# Fitting a helical minibinder to phosphatidylethanolamine-binding protein

How can a small helical protein grip a surface made mostly of loops? This site on phosphatidylethanolamine-binding protein mixes tryptophan rings, prolines and glycine backbone with charged side chains. A binder must cover the nonpolar parts while leaving polar groups a partner or access to water.

Target sequence: MAFTLTSEAFKNNGNIPVKYTCQGEDRSPPLTWSNVPDGTQSFVLIVDDPDAQSGNWVHWVLFNISQSIHGLDENTTLPSGATSGLNSWDKTGYGGPCPPSGTHRYQFKLYALDTTLSLGSEARKTDIMNAMQNHILAETKLVGLYSKT

Starting binder sequence: LSEEERKFLRQLTGEQREMLEEILMLMRLVEKGDEEARKALMEKMQEFMEIWSAFFGEDHDPESFMKFLRALQA

Predicted starting complex, target first:
Amino acid sequence: MAFTLTSEAFKNNGNIPVKYTCQGEDRSPPLTWSNVPDGTQSFVLIVDDPDAQSGNWVHWVLFNISQSIHGLDENTTLPSGATSGLNSWDKTGYGGPCPPSGTHRYQFKLYALDTTLSLGSEARKTDIMNAMQNHILAETKLVGLYSKT
Amino acid sequence: LSEEERKFLRQLTGEQREMLEEILMLMRLVEKGDEEARKALMEKMQEFMEIWSAFFGEDHDPESFMKFLRALQA
């Protein structure tokens, strides 16, 4: 079966509860994934908003998640072995949906890699994408929607 | 600041300039650990990004925007 990312908090293409957004507690949502490819050494999670007017606004960069980890609890701490890179607010960690207007799509993209990445907490989405080239065994996407008020 | 960035600043309306000044204040509070300022900053940065994008177009991204804001703090 296919490598799959889900959340107990919202369905794919469903609404993200306010708890996980800038209008609420700004907690990271719970995530679960399954059907991990043979040979996986680590996971990368990148959350971004492709509907931002200036291009993608990056909400979360999390990499080197251990191959033994197949989910993240709500408001997760840093998983064993993992590193949190910089989001578009220049902060490590999760920043929730905060669209200035309209309904935006928030893409939770998970990659299964055949390696770990030699990058530190200053890494941004672009650095991660470059380092992952030729190492991606599979990828999956969960999409949440959010509009203010 | 580049010449284009200076032109951008000259073209802001009064309300837009007030929003920018509030963002710069919030950034300083966040550097001091103010959590309430962090949430306000998250929202206001995304609001101001629409103004930024209208002027600079698709040639600029969130990283360029952050560099501009940090240059204004200096």

The 74-residue binder meets the target through helices 3 and 4, and every replacement is made in the binder. All structures and binding effects here are computed predictions, not measurements.

## 1. Position 43

Q: What happens when we change glutamate 43 to glycine in helix 3?

A: Predicted binding is much stronger. The glutamate lies against the target's Cys98 and forms a salt bridge with its Lys148, whereas glycine hardly reaches either. Binder Met42 gains contact with target Gly96, while binder Gln46 loses target Trp89. Removing the side chain may let the helix settle more snugly, outweighing the lost charge pair. Gly43 is carried forward.

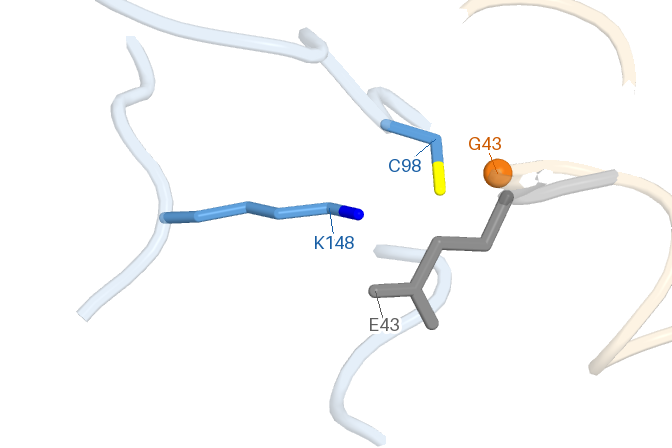
Glutamate 43 (old side chain, gray) to glycine (new residue, orange), with target Cys98 and Lys148 in blue. Only one of the repeated predictions is pictured each time, with dashes for its possible hydrogen bonds; a bond that most other predictions lack is treated as absent in the text.

## 2. Position 46

Q: One turn along the helix, how does glutamine 46 to histidine fare?

A: Computed binding goes down sharply. Glutamine rests against the target's Trp57 and Pro100; histidine keeps these and adds Trp89 and Cys98. Touching more need not mean fitting better, and a rigid ring may suit this space less than a flexible amide. Gln46 stays.

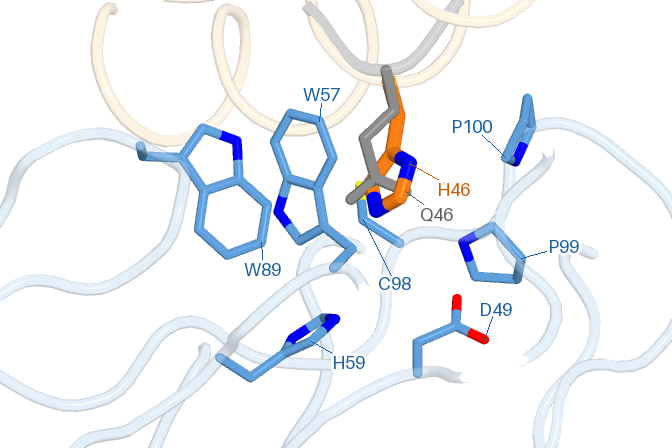
Glutamine 46 to histidine, with target residues including Trp57, Trp89, Cys98 and Pro100.

## 3. Position 42

Q: What about methionine 42 to arginine, also in helix 3?

A: This design is expected to be a weaker binder. Methionine nestles among the target's Cys22, Asp26, Trp89, Gly95 and Gly96, with a backbone hydrogen bond to Trp89. Arginine keeps that bond, forms a salt bridge with Asp26 and reaches Cys98, but gives up Cys22 and Gly96. The salt bridge probably cannot repay the cost of partly burying a charge. Met42 stays.

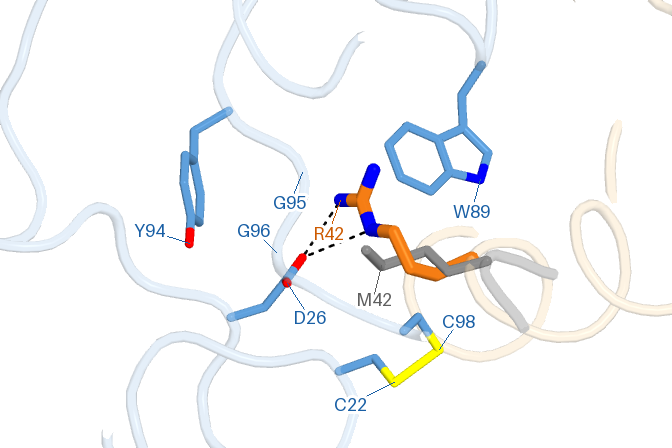
Methionine 42 to arginine, with target residues including Cys22, Asp26, Trp89 and Gly96.

## 4. Positions 19, 45, 52 and 60

Q: Suppose we combine methionine 19 to leucine, methionine 45 to isoleucine, tryptophan 52 to tyrosine and histidine 60 to valine. What follows?

A: Predicted binding is stronger. In helix 3, Ile45 touches the target's Trp57 as well as Trp89, where methionine meets only Trp89. Positions 19 (helix 2) and 52 (helix 3) have no lasting target contact before or after, and loop position 60 still just grazes target Ser54. Spanning the tryptophans is a plausible cause, but no replacement is tested alone. All four enter the best design so far.

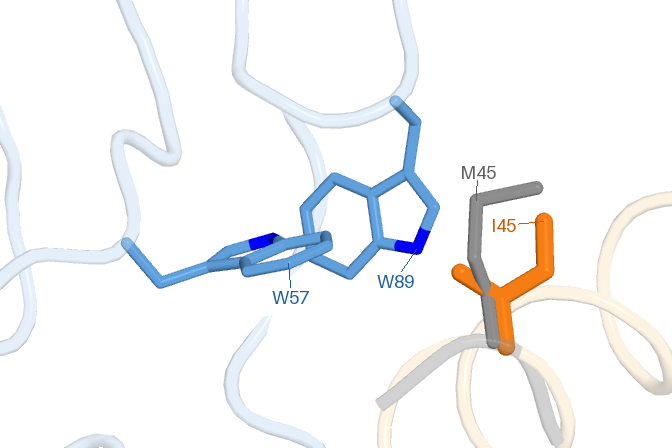
Methionine 45 to isoleucine, with target Trp57 and Trp89.

## 5. Positions 47, 58, 63 and 66

Q: What comes of combining glutamate 47 to lysine, glutamate 58 to aspartate, glutamate 63 to asparagine and methionine 66 to isoleucine?

A: The set is predicted to be very harmful, and the binder cannot be placed reliably. Beforehand, helix 4 pairs Glu63 with target Arg124 in a salt bridge and lays Met66 against target Trp89 and Asp90; binder Glu47 and Glu58 only skim the surface. Disturbing helix 4 could explain the loss, though the blame cannot be divided. None is kept.

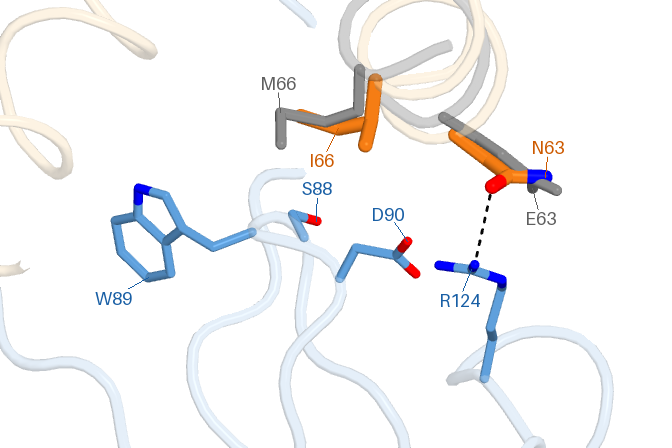
Methionine 66 to isoleucine and glutamate 63 to asparagine, with target Ser88, Trp89, Asp90 and Arg124.

## 6. Position 58

Q: In the loop between helices 3 and 4, what does glutamate 58 to histidine do?

A: Computed binding is about the same. Either side chain only brushes the target's Gln53 and Ser54, so the negative charge seems to matter little here. Glu58 stays.

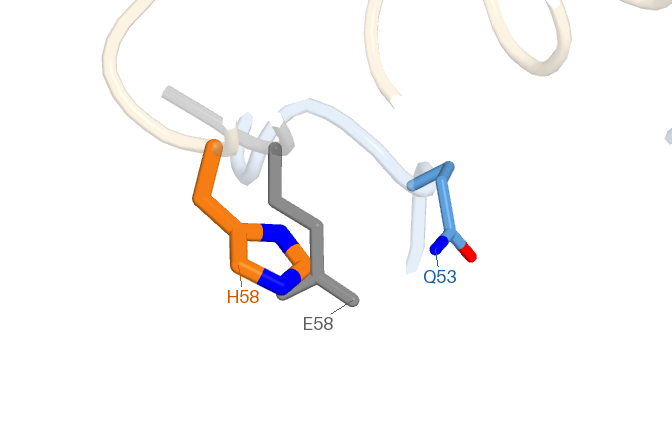
Glutamate 58 to histidine, with target Gln53.

## 7. Position 60

Q: And valine 60 to phenylalanine, in the same loop?

A: Predicted binding is weaker. The ring leans on target Ser54, which valine scarcely reaches, but binder Pro62 loses its contact with target Ser88. The added bulk may nudge the start of helix 4 out of place. Val60 stays.

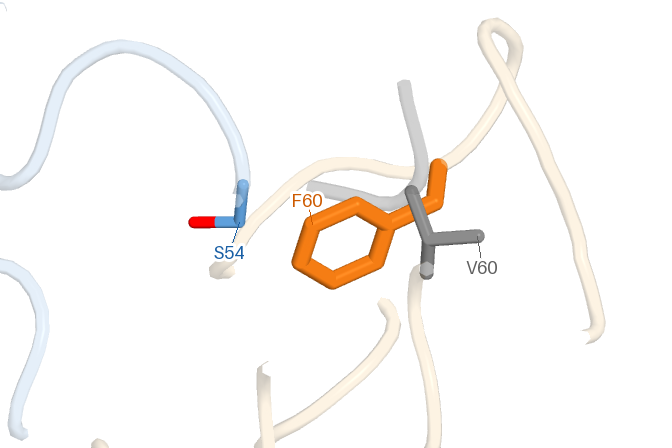
Valine 60 to phenylalanine, with target Ser54.

## 8. Position 42

Q: What if we shorten methionine 42 to alanine?

A: Computed binding goes down a long way. Alanine retains the backbone hydrogen bond and contact with target Trp89, but loses the target's Cys22, Asp26, Gly95 and Gly96. A methyl group presumably leaves empty much of the space that methionine fills. Met42 stays.

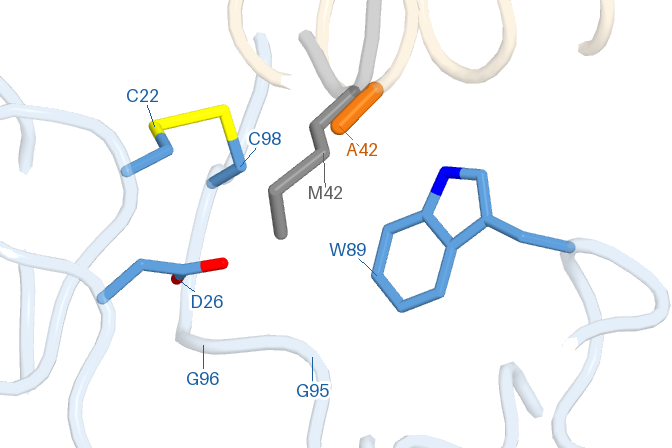
Methionine 42 to alanine, with target residues including Cys22, Asp26, Trp89, Gly95 and Gly96.

## 9. Position 42

Q: How does methionine 42 to glutamine, a polar side chain of similar length, compare?

A: The replacement is predicted to be harmful. Glutamine preserves the interactions with target Trp89 and hydrogen-bonds to the target's Asp26 and Gly96 backbone, yet no longer lies against Cys22 or Gly95. Like arginine, it costs less than alanine, suggesting that length recovers part of the fit while methionine's nonpolar character supplies more. Met42 stays.

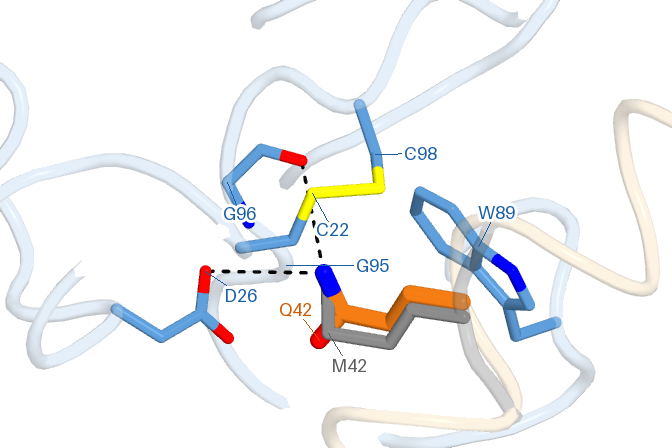
Methionine 42 to glutamine, with target residues including Asp26, Trp89 and Gly96.

## 10. Position 70

Q: On helix 4, what is the effect of arginine 70 to histidine?

A: It is predicted to be harmless, with no clear gain. Arginine's salt bridge to target Asp90 becomes a hydrogen bond from histidine. Either polar partner may suffice, or this contact may contribute little. The best design so far keeps Arg70.

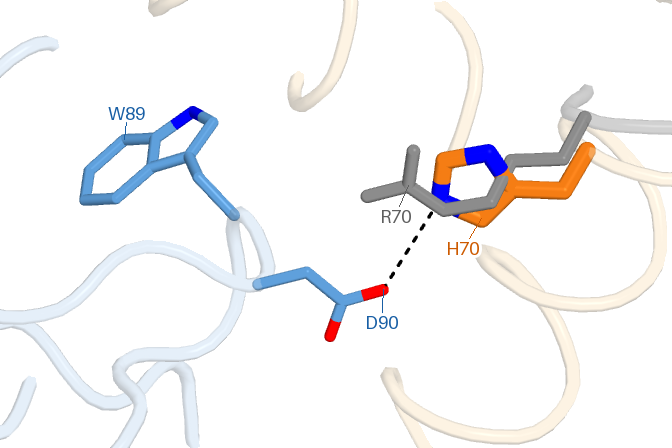
Arginine 70 to histidine, with target Trp89 and Asp90.

## 11. Position 30

Q: Over in helix 2, what happens with valine 30 to phenylalanine?

A: We expect a weaker binder. Valine is almost out of reach of target Lys91, while phenylalanine sits against it. The contacts do not explain the loss, though the ring might crowd the binder's own helices. Val30 stays.

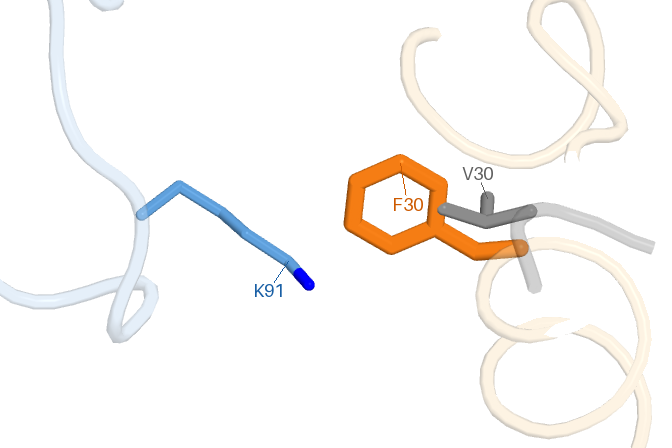
Valine 30 to phenylalanine, with target Lys91.

## 12. Positions 43, 47, 53 and 60

Q: How does a design fare with glycine 43 to asparagine, glutamate 47 to lysine, serine 53 to leucine and valine 60 to asparagine?

A: Predicted binding is much weaker, with no dependable bound arrangement to inspect. Each original residue touches the target only lightly. Restoring a side chain at 43 may undo the gain of design 1, but Lys47 also appears in design 5, and neither is isolated here. The set is dropped.

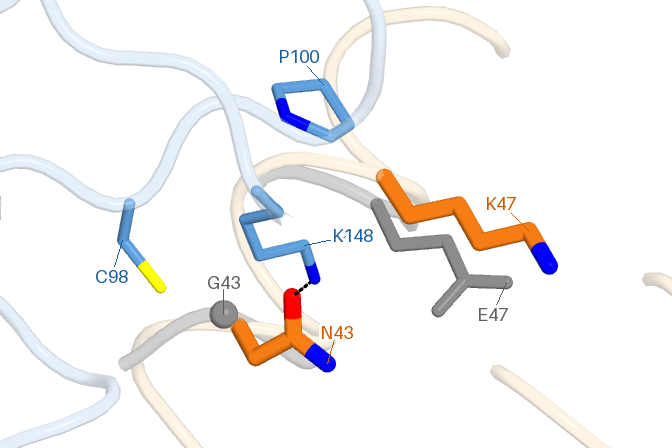
Glycine 43 to asparagine and glutamate 47 to lysine, with target Cys98, Pro100 and Lys148.

## 13. Position 46

Q: What does glutamine 46 to glutamate do, keeping the shape while adding a charge?

A: Computed binding goes down. In the best design so far, Gln46 contacts the target's Trp57, Pro100 and, since design 4, Trp89 again. Glutamate keeps these neighbours but brings its negative charge close to target Asp49, making repulsion the likely cause. Gln46 stays.

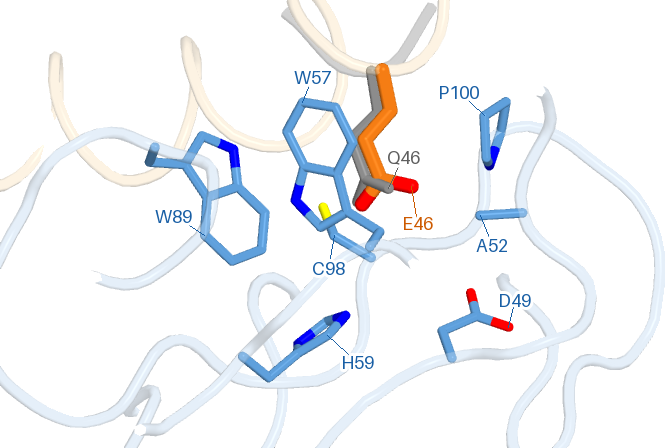
Glutamine 46 to glutamate, with target residues including Asp49, Trp57, Trp89 and Pro100.

## 14. Position 49

Q: Farther along helix 3, what about methionine 49 to phenylalanine?

A: Computed binding goes up. Methionine lies against the target's Ser54 and Trp57; phenylalanine holds on to these and extends to its Gln53. A broad, rigid ring probably covers the tryptophan and the adjoining loop more fully. Phe49 joins the best design so far.

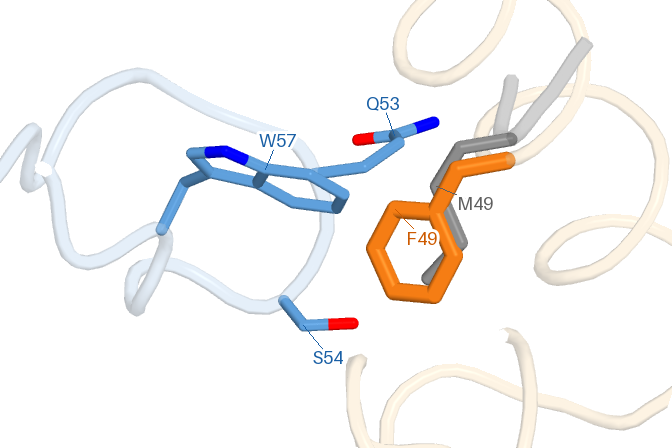
Methionine 49 to phenylalanine, with target Gln53, Ser54 and Trp57.

## 15. Position 4

Q: What follows from a charge reversal in helix 1, glutamate 4 to arginine?

A: Predicted binding is essentially unchanged. Neither residue makes a sustained contact with the target, which probably explains the indifference. Glu4 stays.

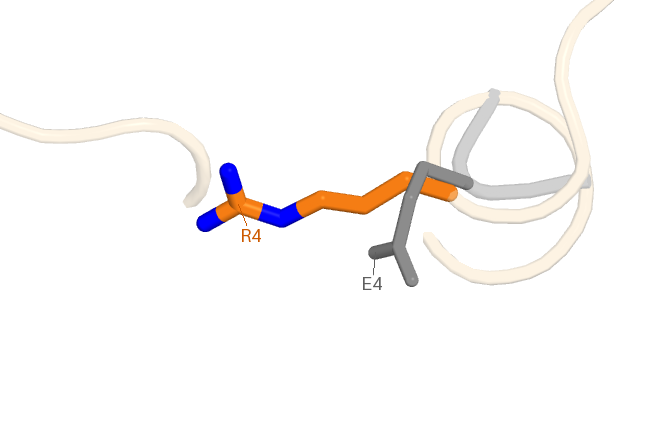
Glutamate 4 to arginine, with no target residue near enough to draw.

## 16. Position 47

Q: Back in helix 3, how does glutamate 47 to proline fare?

A: The design is expected to be a far weaker binder. Proline makes fuller contact with target Pro100 than glutamate does, but target Trp89 loses both its hydrogen bond to the binder's Met42 backbone and its contact with binder Gln46. Proline lacks the amide hydrogen that a helix relies on, so it likely distorts this stretch. Glu47 stays.

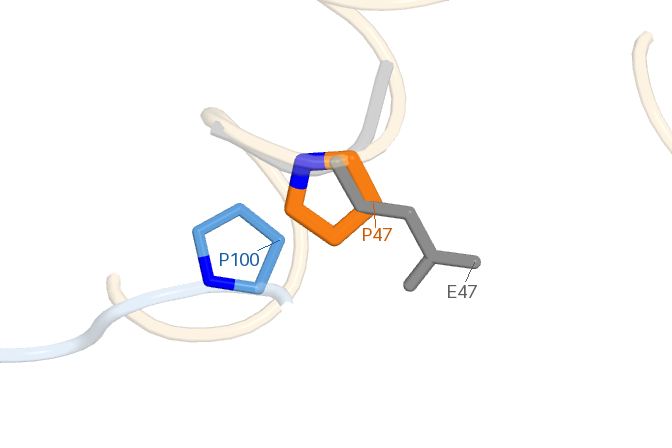
Glutamate 47 to proline, with target Pro100.

## 17. Position 51

Q: What happens with isoleucine 51 to valine in the same helix?

A: Computed binding holds about level. Neither side chain steadily engages the target, and the binder appears to tolerate one carbon fewer here. Ile51 stays.

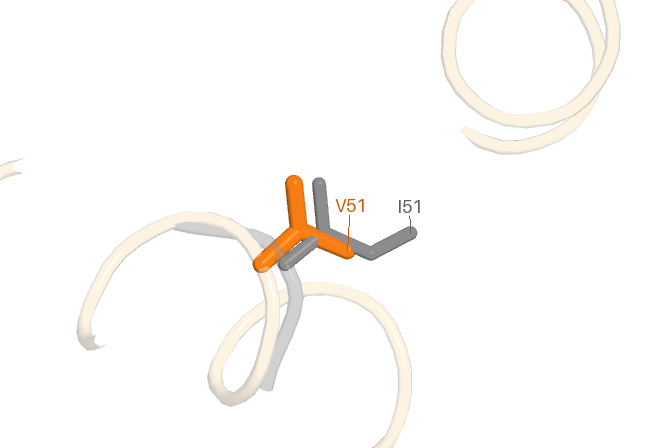
Isoleucine 51 to valine, with no target residue near enough to draw.

## 18. Positions 42, 45, 50 and 60

Q: What results from methionine 42 to glycine, isoleucine 45 to phenylalanine, glutamate 50 to glutamine and valine 60 to aspartate together?

A: The combination is predicted to be very harmful, leaving the binder's placement uncertain. It removes the Met42 side chain and alters the residues facing target Trp57 and Trp89 (Ile45), Gln53 and Pro100 (Glu50), and Ser54 (Val60). The alanine result makes Gly42 a reasonable suspect, but the others may contribute. None is kept.

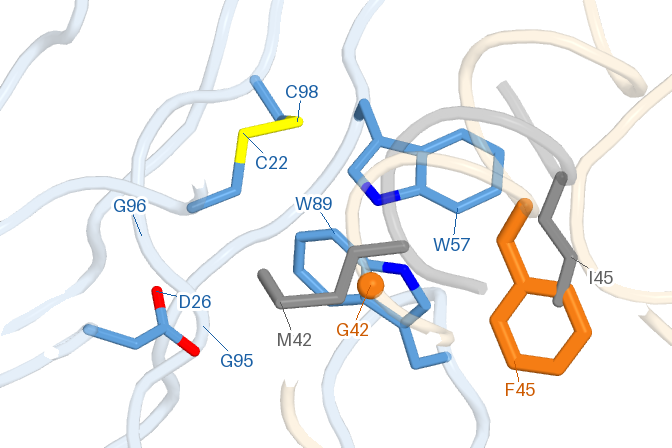
Methionine 42 to glycine and isoleucine 45 to phenylalanine, with target residues including Cys22, Asp26, Trp57 and Trp89.

## What this target wants from a binder

The best overall is design 14, with much stronger predicted binding than the start and a confidently modelled interface. It carries Leu19, Gly43, Ile45, Phe49, Tyr52 and Val60.

Final binder sequence: LSEEERKFLRQLTGEQRELLEEILMLMRLVEKGDEEARKALMGKIQEFFEIYSAFFGEDVDPESFMKFLRALQA

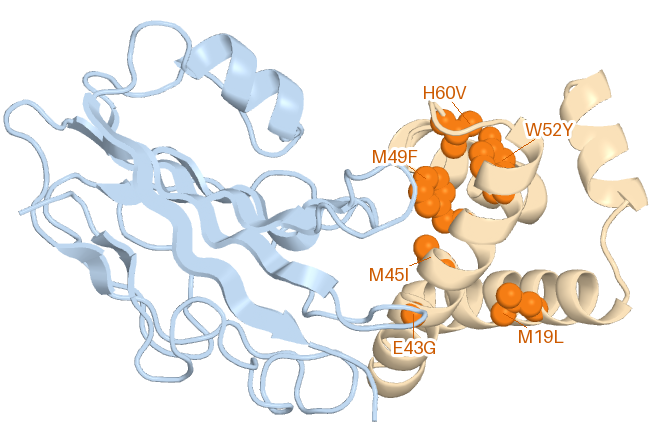
The final complex, with the target pale blue, the binder pale orange and side chains that differ from the start as orange spheres.

The predictions favor a close fit of helix 3 against the target's Trp57, Trp89 and neighbouring loops. On the binder, that means long, nonpolar methionine at 42, tiny glycine at 43, neutral glutamine at 46 and aromatic phenylalanine at 49. Isoleucine at 45 spans the tryptophans, although its benefit is seen only within a group of replacements.

Around this centre, binder Arg38, Glu63 and Arg70 form salt bridges with target Asp26, Arg124 and Asp90, respectively. Only Arg70 is replaced alone, and histidine serves about as well. Binder Lys39 hydrogen-bonds to the backbone of target Gly24, while the binder's Glu50, Pro62 and Met66 extend the contact surface.

The predictions argue against short or polar side chains at 42, histidine or a negative charge at 46, proline at 47, and phenylalanine at peripheral positions 30 and 60. On this surface, they favor a well-fitted centre over simply adding contacts or salt bridges.